Side-chain swaps in a minibinder against a MarR family regulator

The target is a DNA-binding transcriptional regulator of the MarR family.

Target sequence: MTGIDPVAQKLLYSIMQFNKGKWRQHKPHGRNHNEIMVLACLLHGAHPGERMDWRDNPPDFESHLNQEHPGLKVSEISALLRVKSPTITPVIRGLEDEGLVERTMDPEDRRAVRITITDAGRAIIRAAHEERMATFNRLVEHLGEADSLQLAELLSKVYTFFDTQVSPSSDSTKQGDETTEHRNDAPEQGDDTP

The starting design is an 81-residue helical minibinder: QFIFSYMNELVEILNELYPSVPSSLKSKLLKYAFIFLLVNPIGGEVMESVFDQLRESKERGEDGEEVVERVIFRLKLEIFY

Predicted complex (target, then binder):
Amino acid sequence: MTGIDPVAQKLLYSIMQFNKGKWRQHKPHGRNHNEIMVLACLLHGAHPGERMDWRDNPPDFESHLNQEHPGLKVSEISALLRVKSPTITPVIRGLEDEGLVERTMDPEDRRAVRITITDAGRAIIRAAHEERMATFNRLVEHLGEADSLQLAELLSKVYTFFDTQVSPSSDSTKQGDETTEHRNDAPEQGDDTP
Amino acid sequence: QFIFSYMNELVEILNELYPSVPSSLKSKLLKYAFIFLLVNPIGGEVMESVFDQLRESKERGEDGEEVVERVIFRLKLEIFY
């Protein structure tokens, strides 16, 4: 034997094959990617000075879809998406012409304009999200629920492998975050009561 | 091109340029980067742009927590749409 672990080779090959599977960037909605990103950004974005954080996990989509959103300046959209203003401005104008976004006056600066998503824009982004998820719905139908849940658990274990490689900061605690769940030593069997 | 190569580079950037960012936030970024790379097999351009953002924002002296939160936001959009 060459000393290369056959299980590790099989795992590497399986991951490579999965990544080579030509899951086209699917555009079933027929829209430019930047159009979808602008709409999604407006749905999920925050005002300047607020934390730019969704509530965690997939359930946050429905919450955000139904909330009022105060809108973003073009400069904020450009910064959040890392798309230059000359590229993003025509995209926004096209969306406005279709009635998917609106321009409104910034309540804190009446000379500034904010872009807001309309109900029609919300319908577009919901459809895009649903089509993004449709492949996974078909995958679950193929695998069955039990195997799908096991796959999700195994993928989480892979993520935590990388988490172990990040140097601890001098910040607060690892408590209350999933990174503190990683245990790699303690031969104790749950008798940690003081 | 390869998921593990991008993840290793991200770890290196976080360790070298963002050591004071809370570990919980760095772990969140690693989580979403992994998910993004898993579900977008041609996502290398986005990841290279993420690396550029992290390096450029550090050079400009931007707040590390805010930068990492913005990157997480970008990756979430790419995952769900």

The site is mostly helical. It includes a pocket lined by target Ala40, His44, Phe61 and Ile125, a helix face bearing Leu155, Val158, Tyr159 and Phe162, and the loop beyond that helix. All structures and binding outcomes here are computed, and none is measured. Each mutant is built on the running best and compared with it. Swapped positions belong to the binder, and target residues are marked as such.

1. Lys26→Ala/Ser27→Val/Glu66→Tyr/Glu78→Ser is predicted to be deleterious. Ala26 loses target Val166, Val27 cannot hydrogen-bond to target Asp163 as serine did, and Ser78 gives up the bonds to target His33 and Arg132. The lost polar pairings plausibly account for the decline.

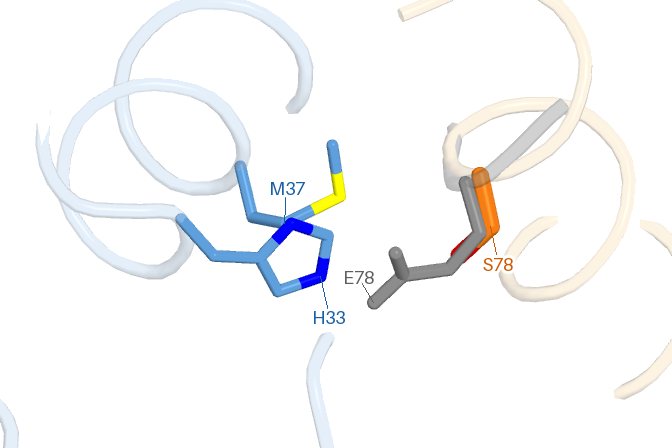
Glu78→Ser near target His33 and Met37, with the old side chain gray, the new one orange and target residues blue. Only one of the repeated predictions is pictured each time, with dashes for its possible hydrogen bonds; the text goes by what most predictions agree on, which may be fewer bonds.

2. Phe34→Val/Asn40→Gln/Glu69→Arg/Lys76→Gln leaves predicted binding essentially unchanged and is not kept. On helix 2, Val34 retains target Tyr159 but no longer reaches Val158. Gln40 gains a hydrogen bond to target Arg24, while Arg69 trades a salt bridge with target Arg51 for one with Asp53. Gains and losses may cancel.

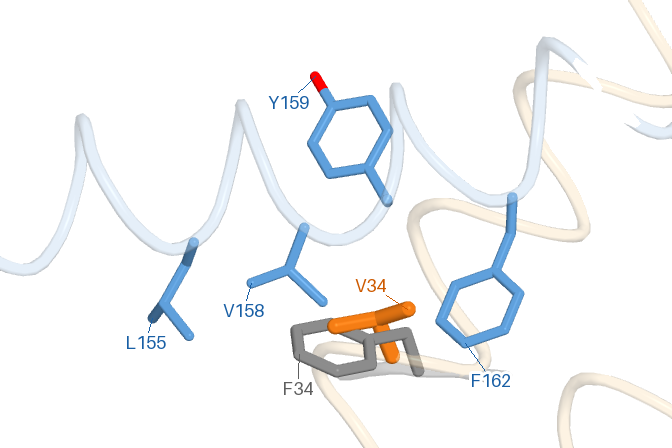
Phe34→Val beside target Leu155, Val158, Tyr159 and Phe162.

3. With Phe34→Leu/Tyr81→Leu, predicted affinity falls sharply. The model finds no reliable placement, so new contacts cannot be read. The terminal Tyr81 had filled the target pocket and hydrogen-bonded to its His44. Leucine lacks both ring and hydroxyl, and since position 34 could shrink in mutant 2, this swap is the likelier cause.

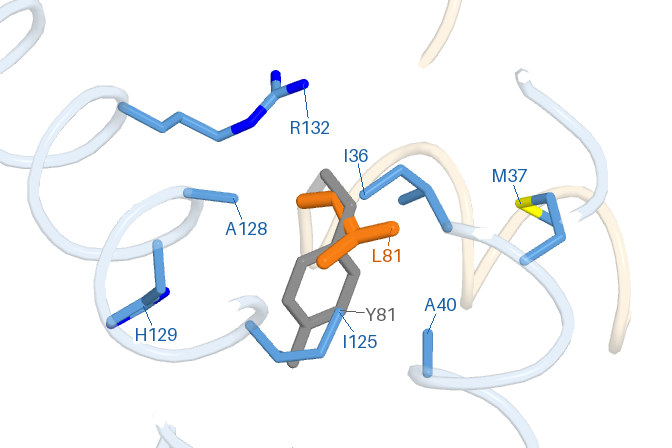
Tyr81→Leu among target Ile36, Ala40, Ile125 and His129.

4. Phe2→Asn/Val11→Ile is predicted to weaken binding. On helix 1, Ile11 adds target Phe162 to its existing partners Gln165 and Val166, and position 2 makes no lasting contact either way. Far off, binder Leu77 and Phe80 lose target Trp54. The local contacts do not explain the result.

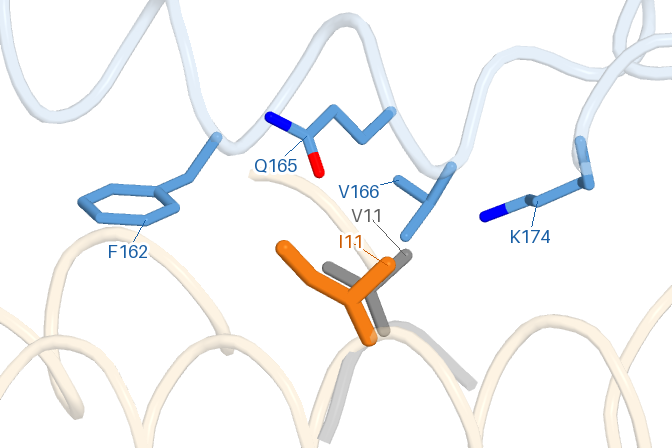
Val11→Ile beside target Phe162, Gln165 and Val166.

5. Lys28→Glu/Phe34→Arg is much less likely to bind, by the model. Glu28 and Arg34 form salt bridges with target Arg51 and Asp163, respectively, but the binder shifts and helix 1 loses several contacts. Arg34 leaves target Val158, suggesting that a charge suits this nonpolar patch poorly.

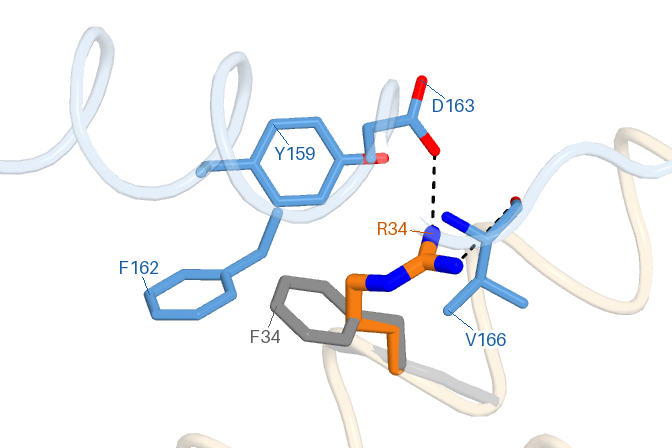
Phe34→Arg near target Tyr159, Phe162 and Asp163, with the old binder laid onto the new pose.

6. For Phe73→Arg/Phe80→Asn, predicted binding is reduced. These helix 4 rings had lain against the target, Phe73 on Cys41, His44, Gly45 and Leu80, and Phe80 on Trp54, His129 and Met133. Their polar replacements only graze the surface, so lost hydrophobic packing is the probable cost.

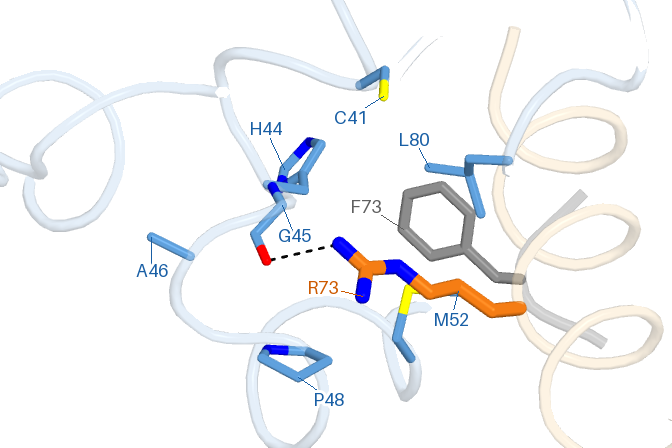
Phe73→Arg near target Cys41, His44, Gly45 and Leu80.

7. Phe2→Met/Tyr32→Gln/Phe34→Trp/Leu38→Ser lowers predicted affinity. Trp34 covers more of the target helix and hydrogen-bonds to the backbone of its Leu155. One turn along, however, the small, polar Ser38 gives up leucine's packing against target Phe18 and Leu155, which may outweigh that gain.

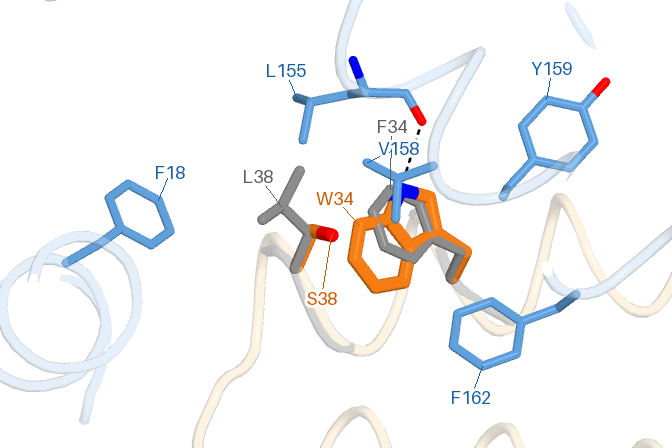
Phe34→Trp and Leu38→Ser beside target Phe18, Leu155, Val158 and Tyr159.

8. Phe34→Trp/Phe73→Leu is predicted to be deleterious. Trp34 again bonds to the target Leu155 backbone. Leu73 touches target Met52 and Leu80 but loses Cys41, His44 and Gly45. A broad ring may matter at position 73, although tryptophan's bulk at 34 could also be responsible.

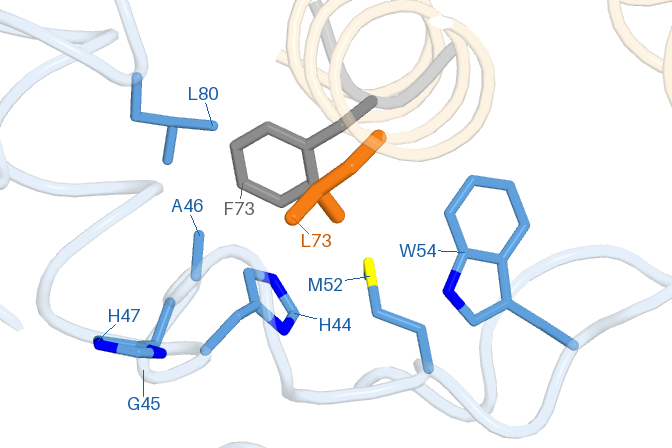
Phe73→Leu near target His44, Gly45, Met52 and Leu80.

9. Ser24→Glu/Lys31→His/Phe34→His/Glu65→Lys is predicted to weaken binding greatly. Both histidines touch target Tyr159, but His34 exchanges target Val158 for Phe162, and binder Leu38 loses its packing. Lys65 forfeits the salt bridge to target Arg51. Poorer nonpolar cover and the charge reversal may both contribute.

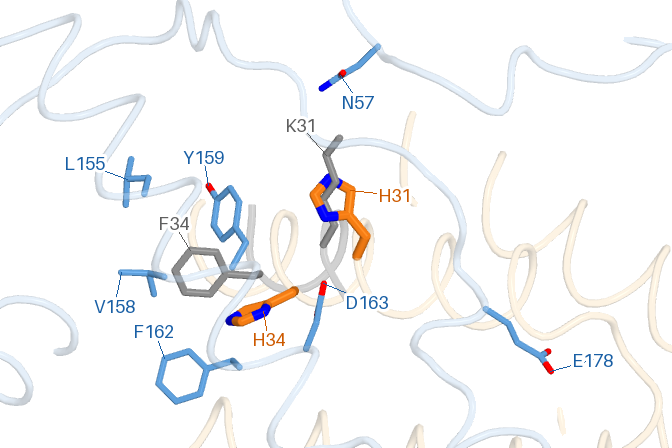
Phe34→His and Lys31→His beside target Val158, Tyr159 and Phe162.

10. With Lys28→Glu/Phe34→Tyr/Phe36→His/Gln53→Glu, predicted affinity rises, and this mutant becomes the running best. Tyr34 keeps the ring's packing on target Val158 and Tyr159, extends it to Leu155 and hydrogen-bonds to that residue's backbone. Glu28 pairs with target Arg55, Glu53 lies against the positive target Arg82, and His36 has no lasting contact. Tyrosine may supply tryptophan's bond with less bulk, but no swap is isolated.

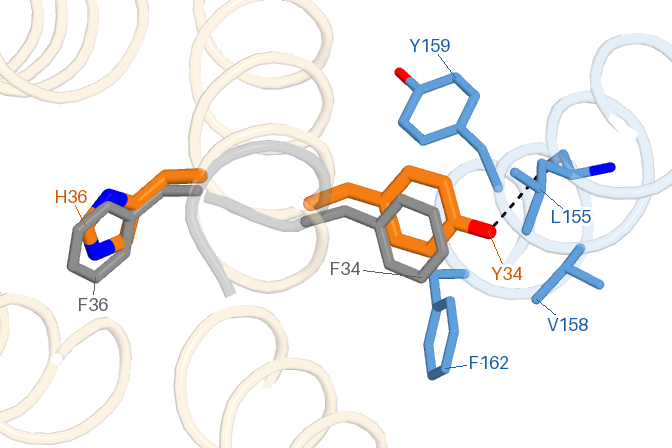
Phe34→Tyr and Phe36→His, shown with target Leu155, Val158, Tyr159 and Phe162.

11. Ser20→Leu/Ser49→Gln/Arg74→Asp/Tyr81→Trp is far less likely to bind, by the model. No dependable complex emerges. Previously, Ser20 made a backbone bond to target Ser169, Arg74 rested on target Leu81 and Arg82, and Tyr81 occupied the pocket. Tryptophan may be too large there, though the other swaps cannot be excluded.

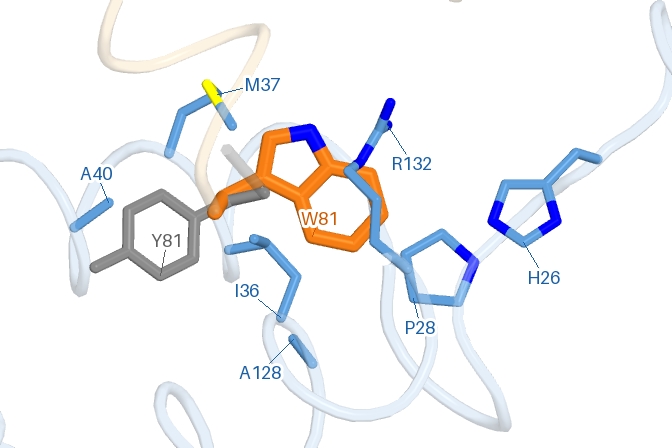
Tyr81→Trp near target Ile36, Met37 and Ala40, with the mutant laid onto the earlier design's pose.

12. Predicted binding is greatly reduced by Asn15→Leu/Asp52→Ser. The Asn15 amide had hydrogen-bonded to target Gln165 and Ser167, whereas leucine only packs against target Val166. Binder Ser20 and Ser23 also lose their bonds to target Ser169. Asp52 had scarcely met the target, so release of the target loop is the likelier explanation.

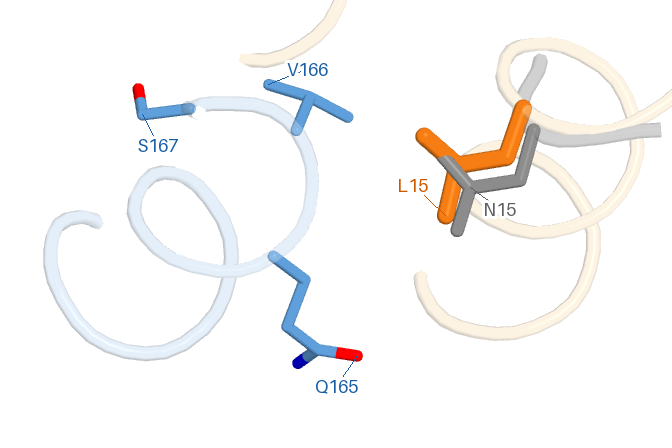
Asn15→Leu beside target Gln165, Val166 and Ser167.

13. Val39→Leu/Glu53→Lys is predicted to be strongly deleterious. Both positions keep their partners, target Phe136 and Arg82 respectively. Lys53 brings a positive charge to that arginine, and binder Arg74 loses contact with it. Repulsion is plausible, but these modest contact changes do not fully explain so large a decline.

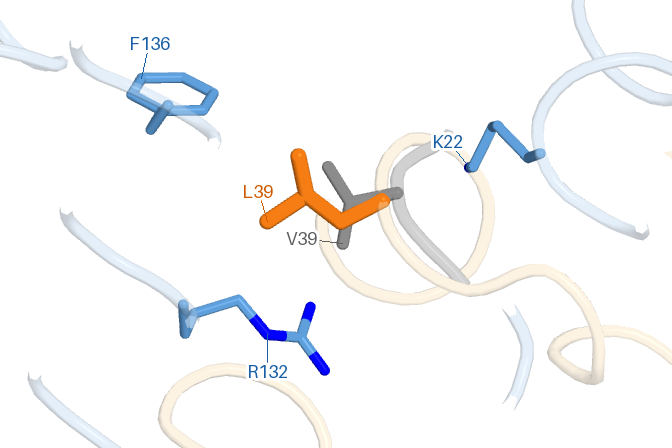
Val39→Leu near target Lys22, Arg132 and Phe136.

14. Predicted affinity falls with Pro19→Asp/Phe73→Asp/Phe80→Leu/Tyr81→Phe. Asp19 loses a backbone bond to target Ser170, and Asp73 and Leu80 make only glancing contact. Phe81 stays in the pocket but has no hydroxyl for target His44. Any of these losses could contribute.

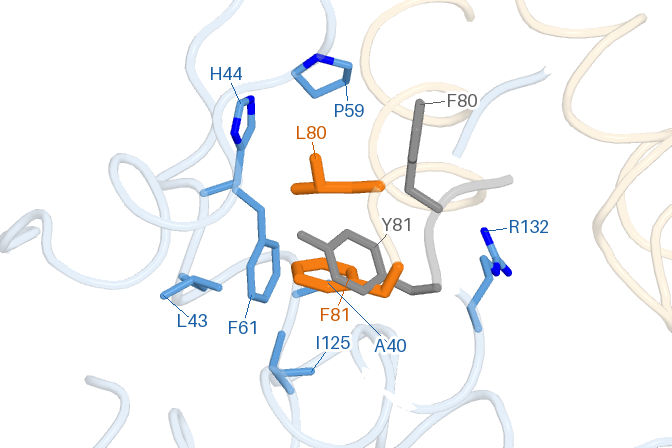
Tyr81→Phe and Phe80→Leu near target Ala40, His44, Phe61 and Ile125.

15. Val11→Ile/Val68→Phe is predicted to be beneficial and is carried forward. Ile11 again reaches target Phe162, and binder Leu30 gains packing against target Tyr159, Phe162 and Asp163. Phe68 has no lasting target contact and might act within the binder. Since mutant 4 also carried Ile11, any benefit from it appears to depend on the surrounding sequence.

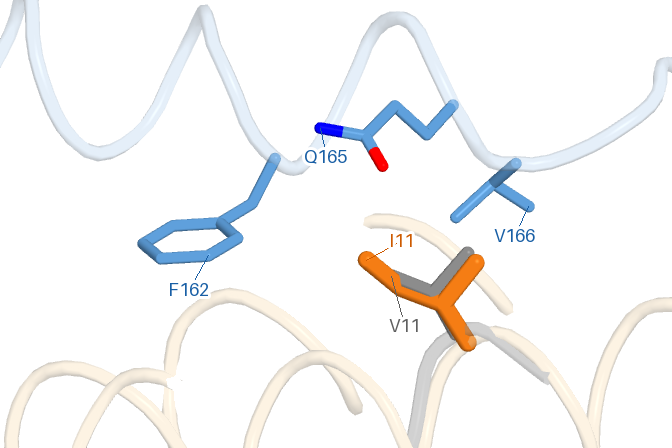
Val11→Ile with target Phe162, Gln165 and Val166.

16. Leu30→Gly/Glu56→Gly is predicted to weaken binding severely. Gly30 gives up leucine's packing on target Tyr159, Phe162, Asp163 and Val166, and Gly56 loses the salt bridge to target Arg82. Glycine also tends to destabilize helices, which may compound both losses.

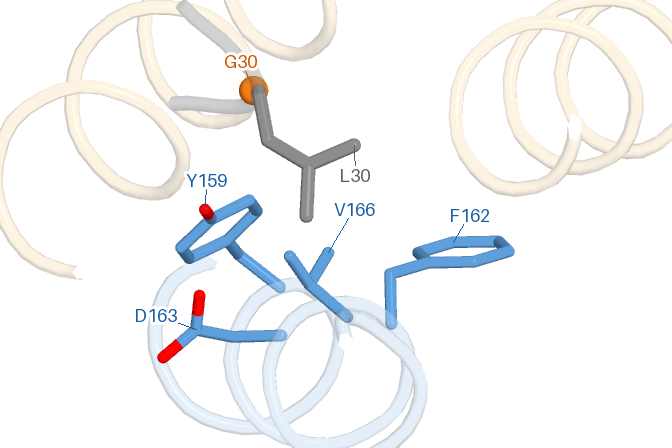
Leu30→Gly beside target Tyr159, Phe162, Asp163 and Val166.

The best design overall is mutant 15, which carries Val11→Ile/Lys28→Glu/Phe34→Tyr/Phe36→His/Gln53→Glu/Val68→Phe. Its predicted binding is greatly improved over the start, and its interface is modelled with confidence.

Final sequence: QFIFSYMNELIEILNELYPSVPSSLKSELLKYAYIHLLVNPIGGEVMESVFDELRESKERGEDGEEVFERVIFRLKLEIFY

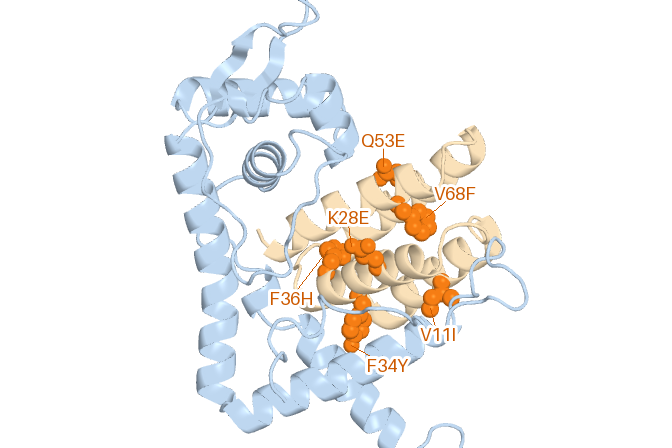
The final complex, with the target pale blue, the binder pale orange and side chains that differ from the start as orange spheres.

Because every mutant combines swaps, the preferences at single positions are inferred. The predictions favor a binder that covers two largely nonpolar regions. In the first, binder Tyr81 fills the pocket and bonds to target His44, supported by aromatic rings at 73 and 80 and by Leu77. In the second, binder Ile11, Leu30, Tyr34 and Leu38 cover the target surface from Leu155 to Val166, with Tyr34 adding a hydrogen bond to the target backbone.

Around these regions, the predictions favor polar partners: binder Asn15 for the target loop, Ser27 for target Asp163, Glu78 for target His33, and acids at 53 and 56 near target Arg82. They disfavor replacing Tyr81, shrinking or charging the rings at 73 and 80, placing arginine or histidine at 34, putting lysine at 53, and introducing glycine at helical contact positions.